This site asks a binder to satisfy charged and nonpolar groups at close quarters. The target, a transcription factor zinc-finger domain-containing protein from an unclassified Massilia (possibly just one domain of it), presents acidic and basic side chains, hydrophobic residues and exposed backbone across its loops and strands. The binder is a nanobody, numbered sequentially along its chain instead of by an antibody scheme. Binding was never measured, and every structure and outcome here is a computed prediction.

Target: MEAYWYKVCPRCDGQGRLVICKRSDNGALFFHCDECEAAWNTAPEIGDPGKVFMGLDIPATRAGMDDIARHGWTQYAKKPYHK

Starting design: EVQLVESGGGLVQPGGSLRLSCAASGFTDGVYSMSWVRQAPGKGLEWVSYINVRTGRTNYADSVKGRFTISRDNSKNTLYLQMNSLRAEDTASYYCARREDGGILRTVWGQGTLVTVSS

Every change is made to the binder, and each round is built on and compared with the best design so far.

## Round 1

Ser33Arg with Arg99Ala is predicted to be very harmful. Ser33 in CDR1 only grazes the target, while Arg99 in CDR3 hydrogen-bonds to target His32, forms a salt bridge with Glu37 and packs against both. No reliable pose remains. Crowding at 33 or lost packing at 99 could be responsible.

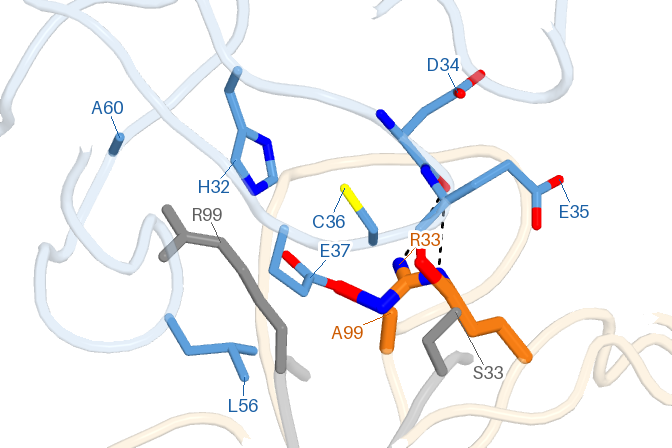
Ser33Arg and Arg99Ala near target His32 and Glu37, with old side chains gray, new ones orange and target residues blue. Each close-up shows one of several predicted models, with close polar atoms joined by dashes; the text counts only contacts that most of the models share.

## Round 2

Leu105Pro in CDR3 is predicted to be strongly harmful. Leu105 makes a backbone-to-backbone hydrogen bond with target Ala60. Proline has no amide hydrogen and restricts the chain, which may explain why the variant cannot be placed with confidence.

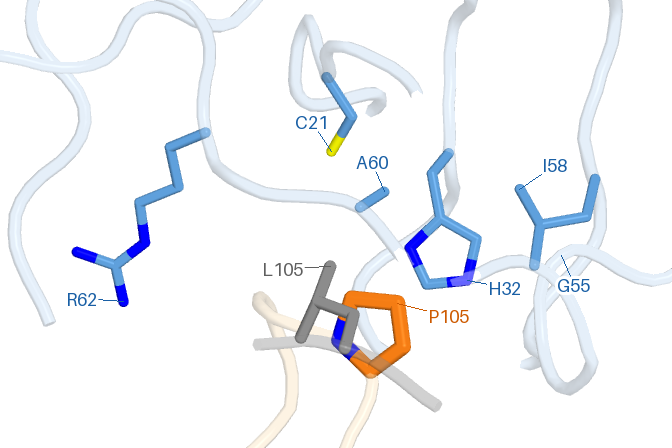
Leu105Pro near target Cys21, Ala60 and Arg62.

## Round 3

For Asp101Leu, the predicted effect is harmful. This CDR3 aspartate forms a salt bridge with target Arg62, which leucine cannot do. The pose becomes uncertain, suggesting that the charge pair helps locate the loop.

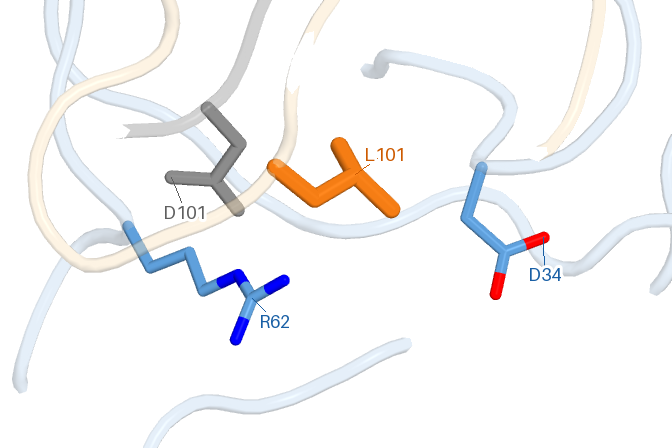
Asp101Leu near target Asp34 and Arg62.

## Round 4

Arg57Gln and Asp101Ser together are predicted to be harmful. Arg57 in CDR2 hydrogen-bonds to target Gln15 and pairs with Glu35, while Asp101 pairs with Arg62. The replacements are polar but uncharged, and losing both salt bridges plausibly accounts for the unsettled pose.

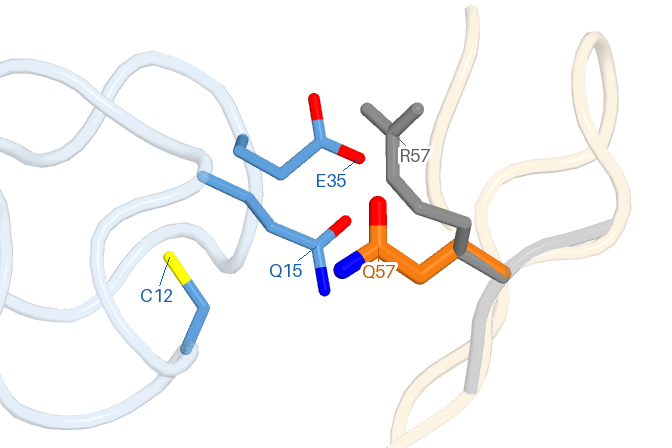
Arg57Gln, laid onto the earlier design's pose, near target Gln15 and Glu35.

## Round 5

Arg99Leu is predicted to be helpful and is carried forward. Leucine gives up the hydrogen bond to target His32 and the salt bridge with Glu37 but still packs against both. The position therefore seems to need nonpolar bulk more than charge, perhaps because arginine is costly to bury.

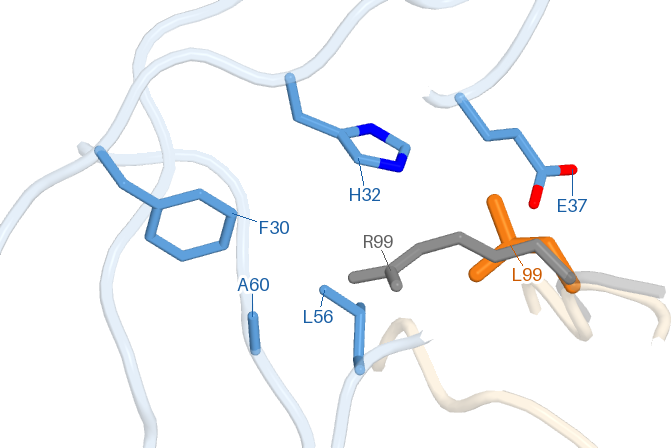
Arg99Leu near target His32, Glu37 and Leu56.

## Round 6

The prediction for Ile104Glu is harmful. Ile104 in CDR3 lies loosely beside target Pro59, Ala60 and Thr61. Glutamate adds a hydrogen bond to target Ser24 and packs on Pro59, so the contacts do not explain the setback.

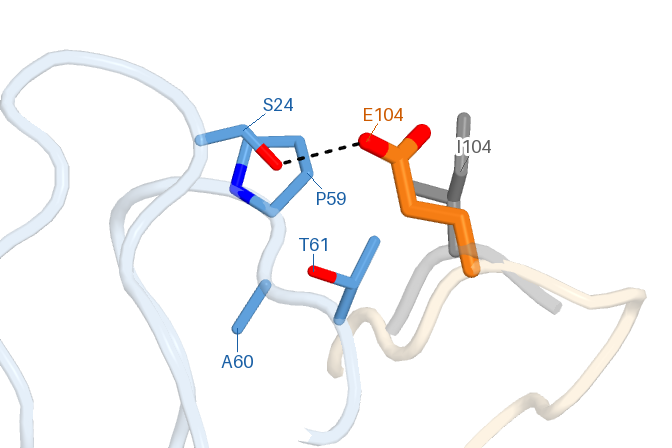
Ile104Glu near target Ser24, Pro59 and Thr61.

## Round 7

Combining Tyr50Arg, Asn59Leu and Ile104Arg is predicted to be very harmful. In CDR2, Tyr50 rests against target Glu35 and Cys36, and Asn59 hydrogen-bonds to the backbone of target Arg11. Ile104 makes little contact. The variant has no dependable pose, and no single change can be blamed.

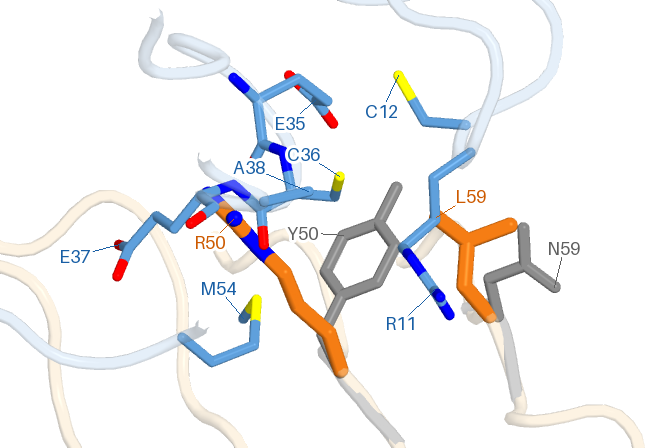
Tyr50Arg and Asn59Leu, laid onto the earlier design's pose, near target Arg11, Glu35 and Cys36.

## Round 8

Ile104Arg alone is predicted to be harmful. Like isoleucine, arginine only brushes target Pro59, Ala60 and Thr61, and it also grazes Ser24. Neither charge suits this position, and the larger loss in round 7 suggests that the CDR2 changes added damage.

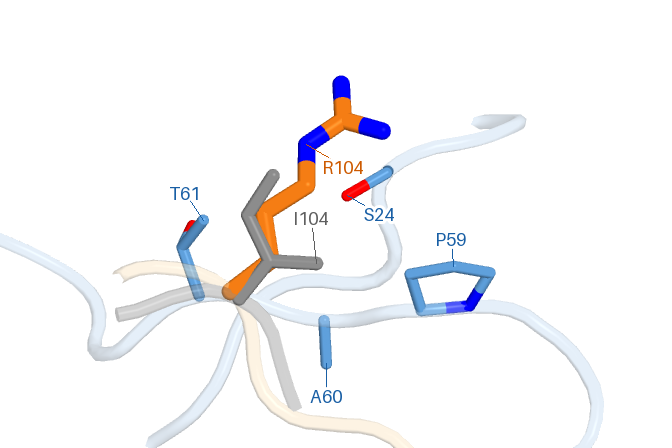
Ile104Arg near target Ser24, Pro59 and Ala60.

## Round 9

Thr55Ser with Arg57Phe, both in CDR2, is predicted to be severely harmful. Thr55 has no lasting contact, while Arg57 lies against target Gln15. No trustworthy pose emerges. A rigid, nonpolar ring may suit this polar patch poorly, though the change is not tested alone.

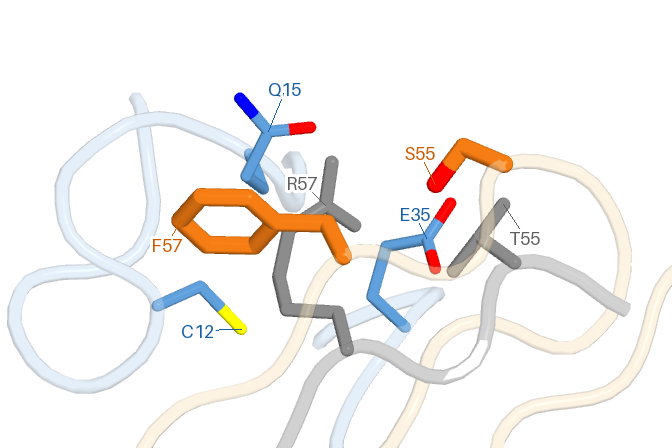
Arg57Phe and Thr55Ser near target Cys12, Gln15 and Glu35.

## Round 10

Pairing Thr55Ser with Ile104Glu is predicted to be harmful. Ser55 now skims target Glu35, and Glu104 hydrogen-bonds to Ser24 and packs on Pro59 and Thr61. Binder Arg57 gains a hydrogen bond to the backbone of target Cys12, and binder Thr107 packs on target Leu56. As in round 6, extra contacts do not mean a better design.

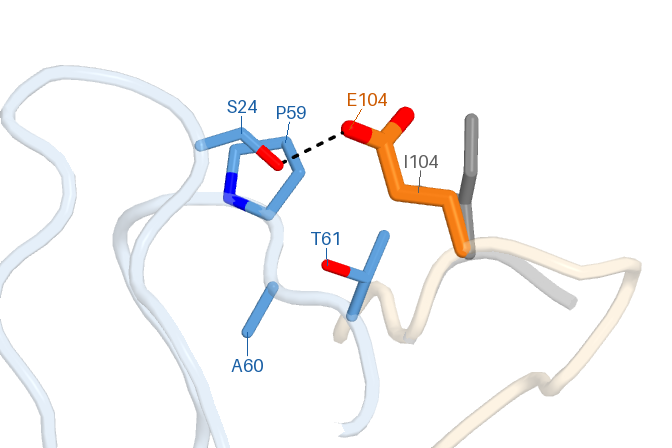
Ile104Glu near target Ser24, Pro59 and Thr61.

## Round 11

Tyr32His, Thr55Ser and Leu105Met are predicted to be helpful as a set, and all three are kept. Binder positions 32 (CDR1) and 55 make no persistent contact before or after. Met105 retains leucine's backbone bond to target Ala60 and its packing on Ala60 and Arg62, and also reaches Cys21 and Thr61. Its flexible chain may fit better, but the credit cannot be separated.

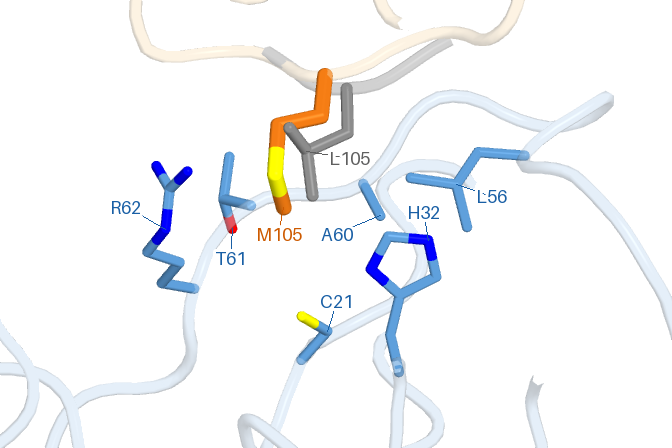
Leu105Met near target Cys21, Ala60, Thr61 and Arg62.

## Round 12

Met105Gly with Arg106Pro is predicted to be very harmful. Glycine removes the side chain covering target Cys21 and Ala60 through Arg62, and proline replaces an arginine resting on target Pro59. Both could also distort the CDR3 backbone, and the pose is no longer well defined.

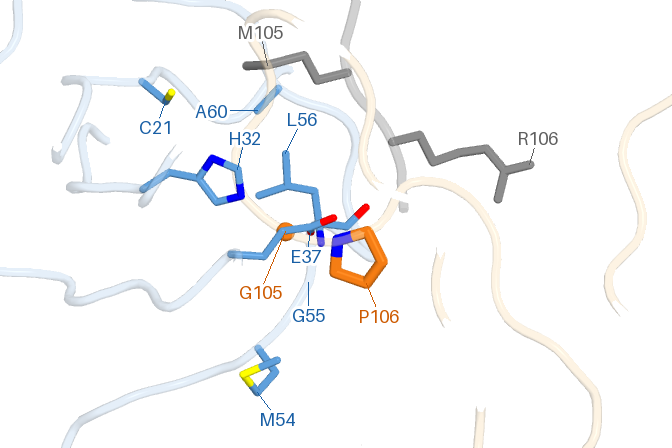
Met105Gly and Arg106Pro, laid onto the earlier design's pose, near target Cys21, Leu56 and Ala60.

## Round 13

For Asn52Asp, Arg98Lys and Thr107Leu, the prediction is strongly harmful. Asn52 in CDR2 hydrogen-bonds to target Glu35, which would probably repel aspartate. In CDR3, Arg98 hardly meets target Glu37, while Thr107 hydrogen-bonds to Glu37 and the Leu56 backbone and packs on Gly55. Leucine lacks threonine's hydroxyl. Any of the three could contribute to the unreliable pose.

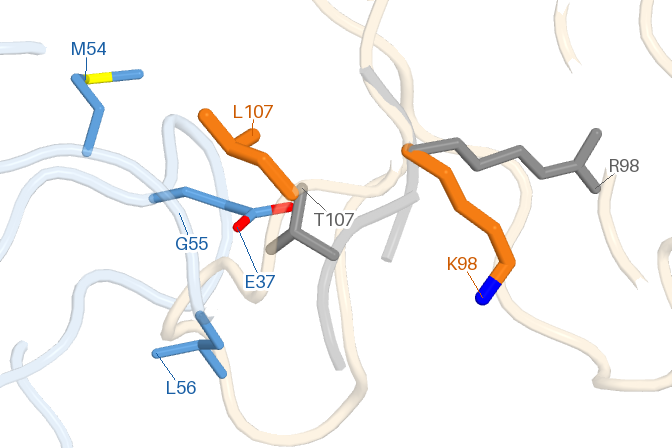
Thr107Leu and Arg98Lys, laid onto the earlier design's pose, near target Glu37, Gly55 and Leu56.

## Round 14

Tyr50Trp, Asn59Lys and Met105Trp together are predicted to be very harmful. Tyr50 packs on target Cys12, Gln15, Glu35 and Cys36, Met105 is also closely surrounded, and Asn59 sits lightly by target Arg11. Two tryptophans may overfill the interface, but without a convincing pose that remains a guess.

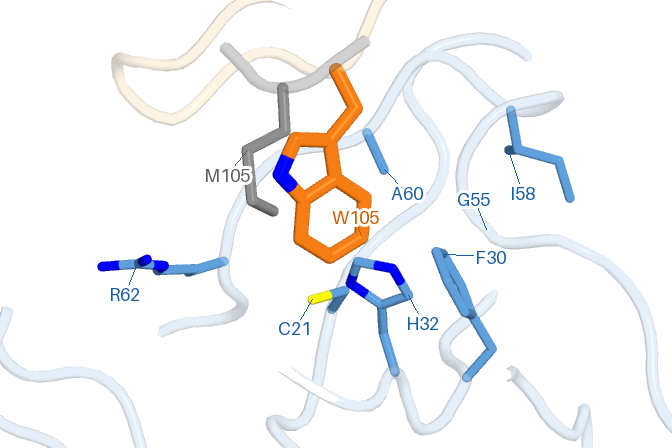
Met105Trp near target Cys21, Ala60 and Arg62.

## Round 15

Ser35Val in CDR1 is predicted to be severely harmful. Serine makes only glancing contact with target Cys36, yet the valine variant finds no secure pose. The contacts offer little explanation, though a branched side chain may lack room here.

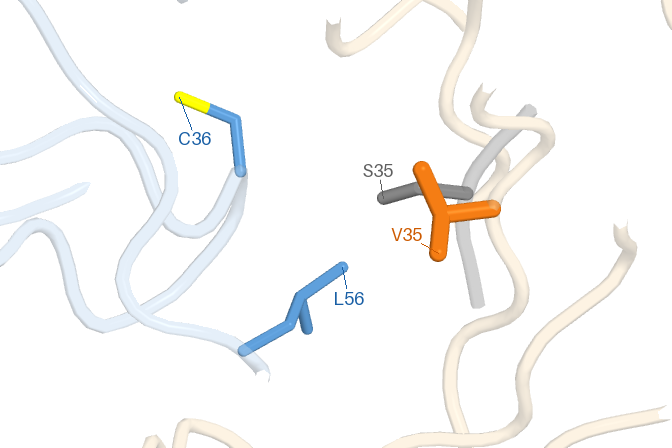
Ser35Val near target Cys36 and Leu56.

## Round 16

The predicted effect of Ser33Phe with Gly103Ile is very harmful. Ser33 just reaches target Glu35, and Gly103 in CDR3 skims target Ala60 and Thr61. The pose becomes doubtful. The added bulk may clash, or the loop may need glycine's flexibility.

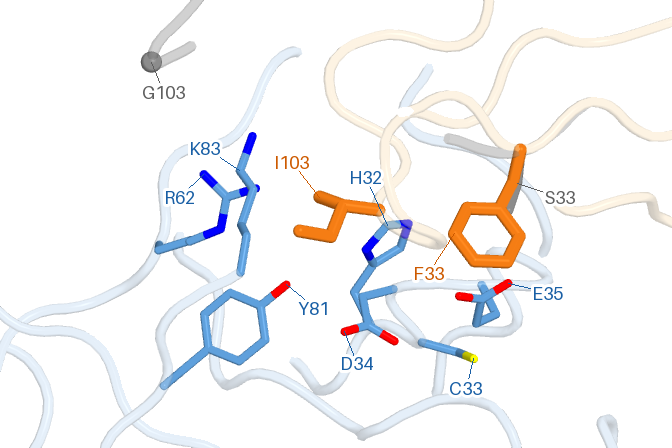
Gly103Ile and Ser33Phe, laid onto the earlier design's pose, near target Asp34, Glu35 and Arg62.

## Round 17

Met105Leu with Thr107Val is predicted to be strongly harmful. Leu105 keeps the backbone bond to target Ala60 but loses methionine's packing. Val107 packs on target Leu56 without threonine's hydrogen bonds to Glu37 and the Leu56 backbone. Binder Arg106 also leaves target Pro59. A new hydrogen bond from binder Ser33 to target Glu37 apparently cannot offset these losses.

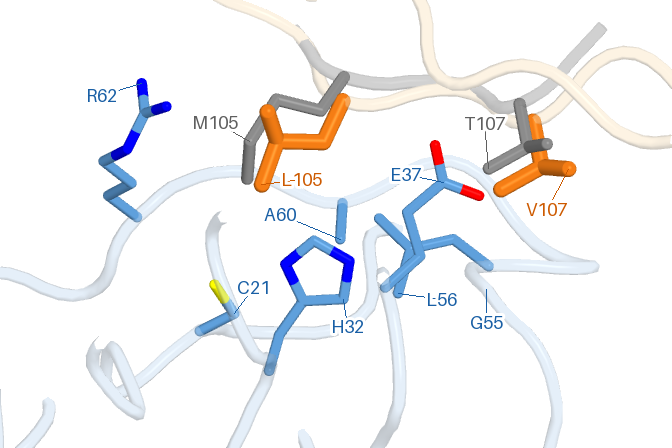
Met105Leu and Thr107Val near target Cys21, Glu37, Leu56 and Ala60.

## Round 18

Ser33Thr with Tyr50Leu is predicted to be helpful, and both are adopted. Where serine grazed target Glu35, Thr33 hydrogen-bonds to and packs on Glu37. Leu50 trades tyrosine's broad footprint for target Cys36 and Glu37. Binder His32 now bonds to the backbone of target Asp34, and binder Asn52 switches from the Glu35 side chain to the backbone of Asp34 and Glu35. Thr107 loses its bond to target Glu37, and Met105 its packing on Thr61. The pair may let CDR1 and CDR2 settle closer against this target loop.

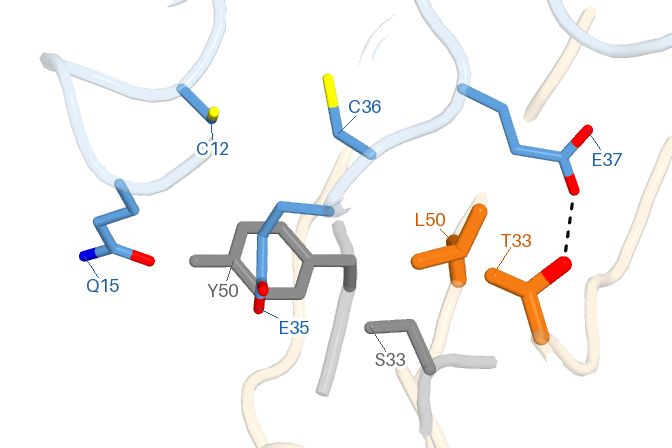
Tyr50Leu and Ser33Thr near target Glu35, Cys36 and Glu37.

## The resulting design

The best design overall comes from round 18 and carries Tyr32His, Ser33Thr, Tyr50Leu, Thr55Ser, Arg99Leu and Leu105Met. It is predicted to be far better than the start, with a confidently modelled interface.

Final design: EVQLVESGGGLVQPGGSLRLSCAASGFTDGVHTMSWVRQAPGKGLEWVSLINVRSGRTNYADSVKGRFTISRDNSKNTLYLQMNSLRAEDTASYYCARLEDGGIMRTVWGQGTLVTVSS

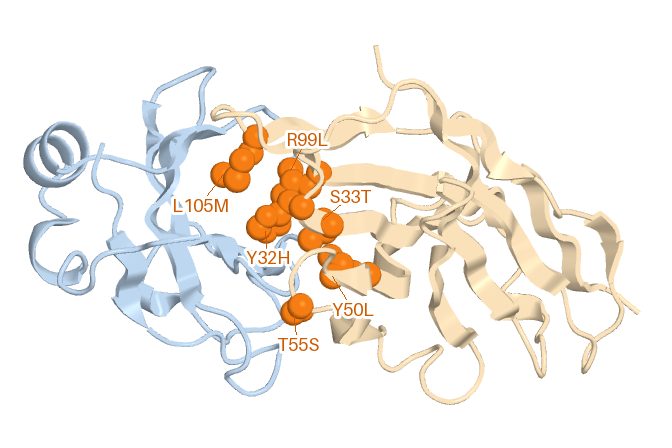
The final complex, with the target pale blue, the binder pale orange and side chains that differ from the start as orange spheres.

Around target Asp34 through Glu37, the predictions favor hydrogen-bonding side chains at binder positions 32, 33, 52 and 55, with leucines at 50 and 99 packing against Glu37. Binder Arg57 lies along target Gln15 and Glu35, and framework Trp47 covers target Arg11 and Met54.

In CDR3, they favor an acid at 101 facing target Arg62 and Lys83, methionine at 105 with its backbone paired to target Ala60, and threonine at 107 bonded to the backbone of target Leu56.

On single changes, the predictions argue against proline at 105, leucine at 101, valine at 35 and either charge at 104. On the weaker evidence of combined changes, they also disfavor large residues at 33, arginine or tryptophan at 50, replacing Arg57 and losing the hydroxyl at 107.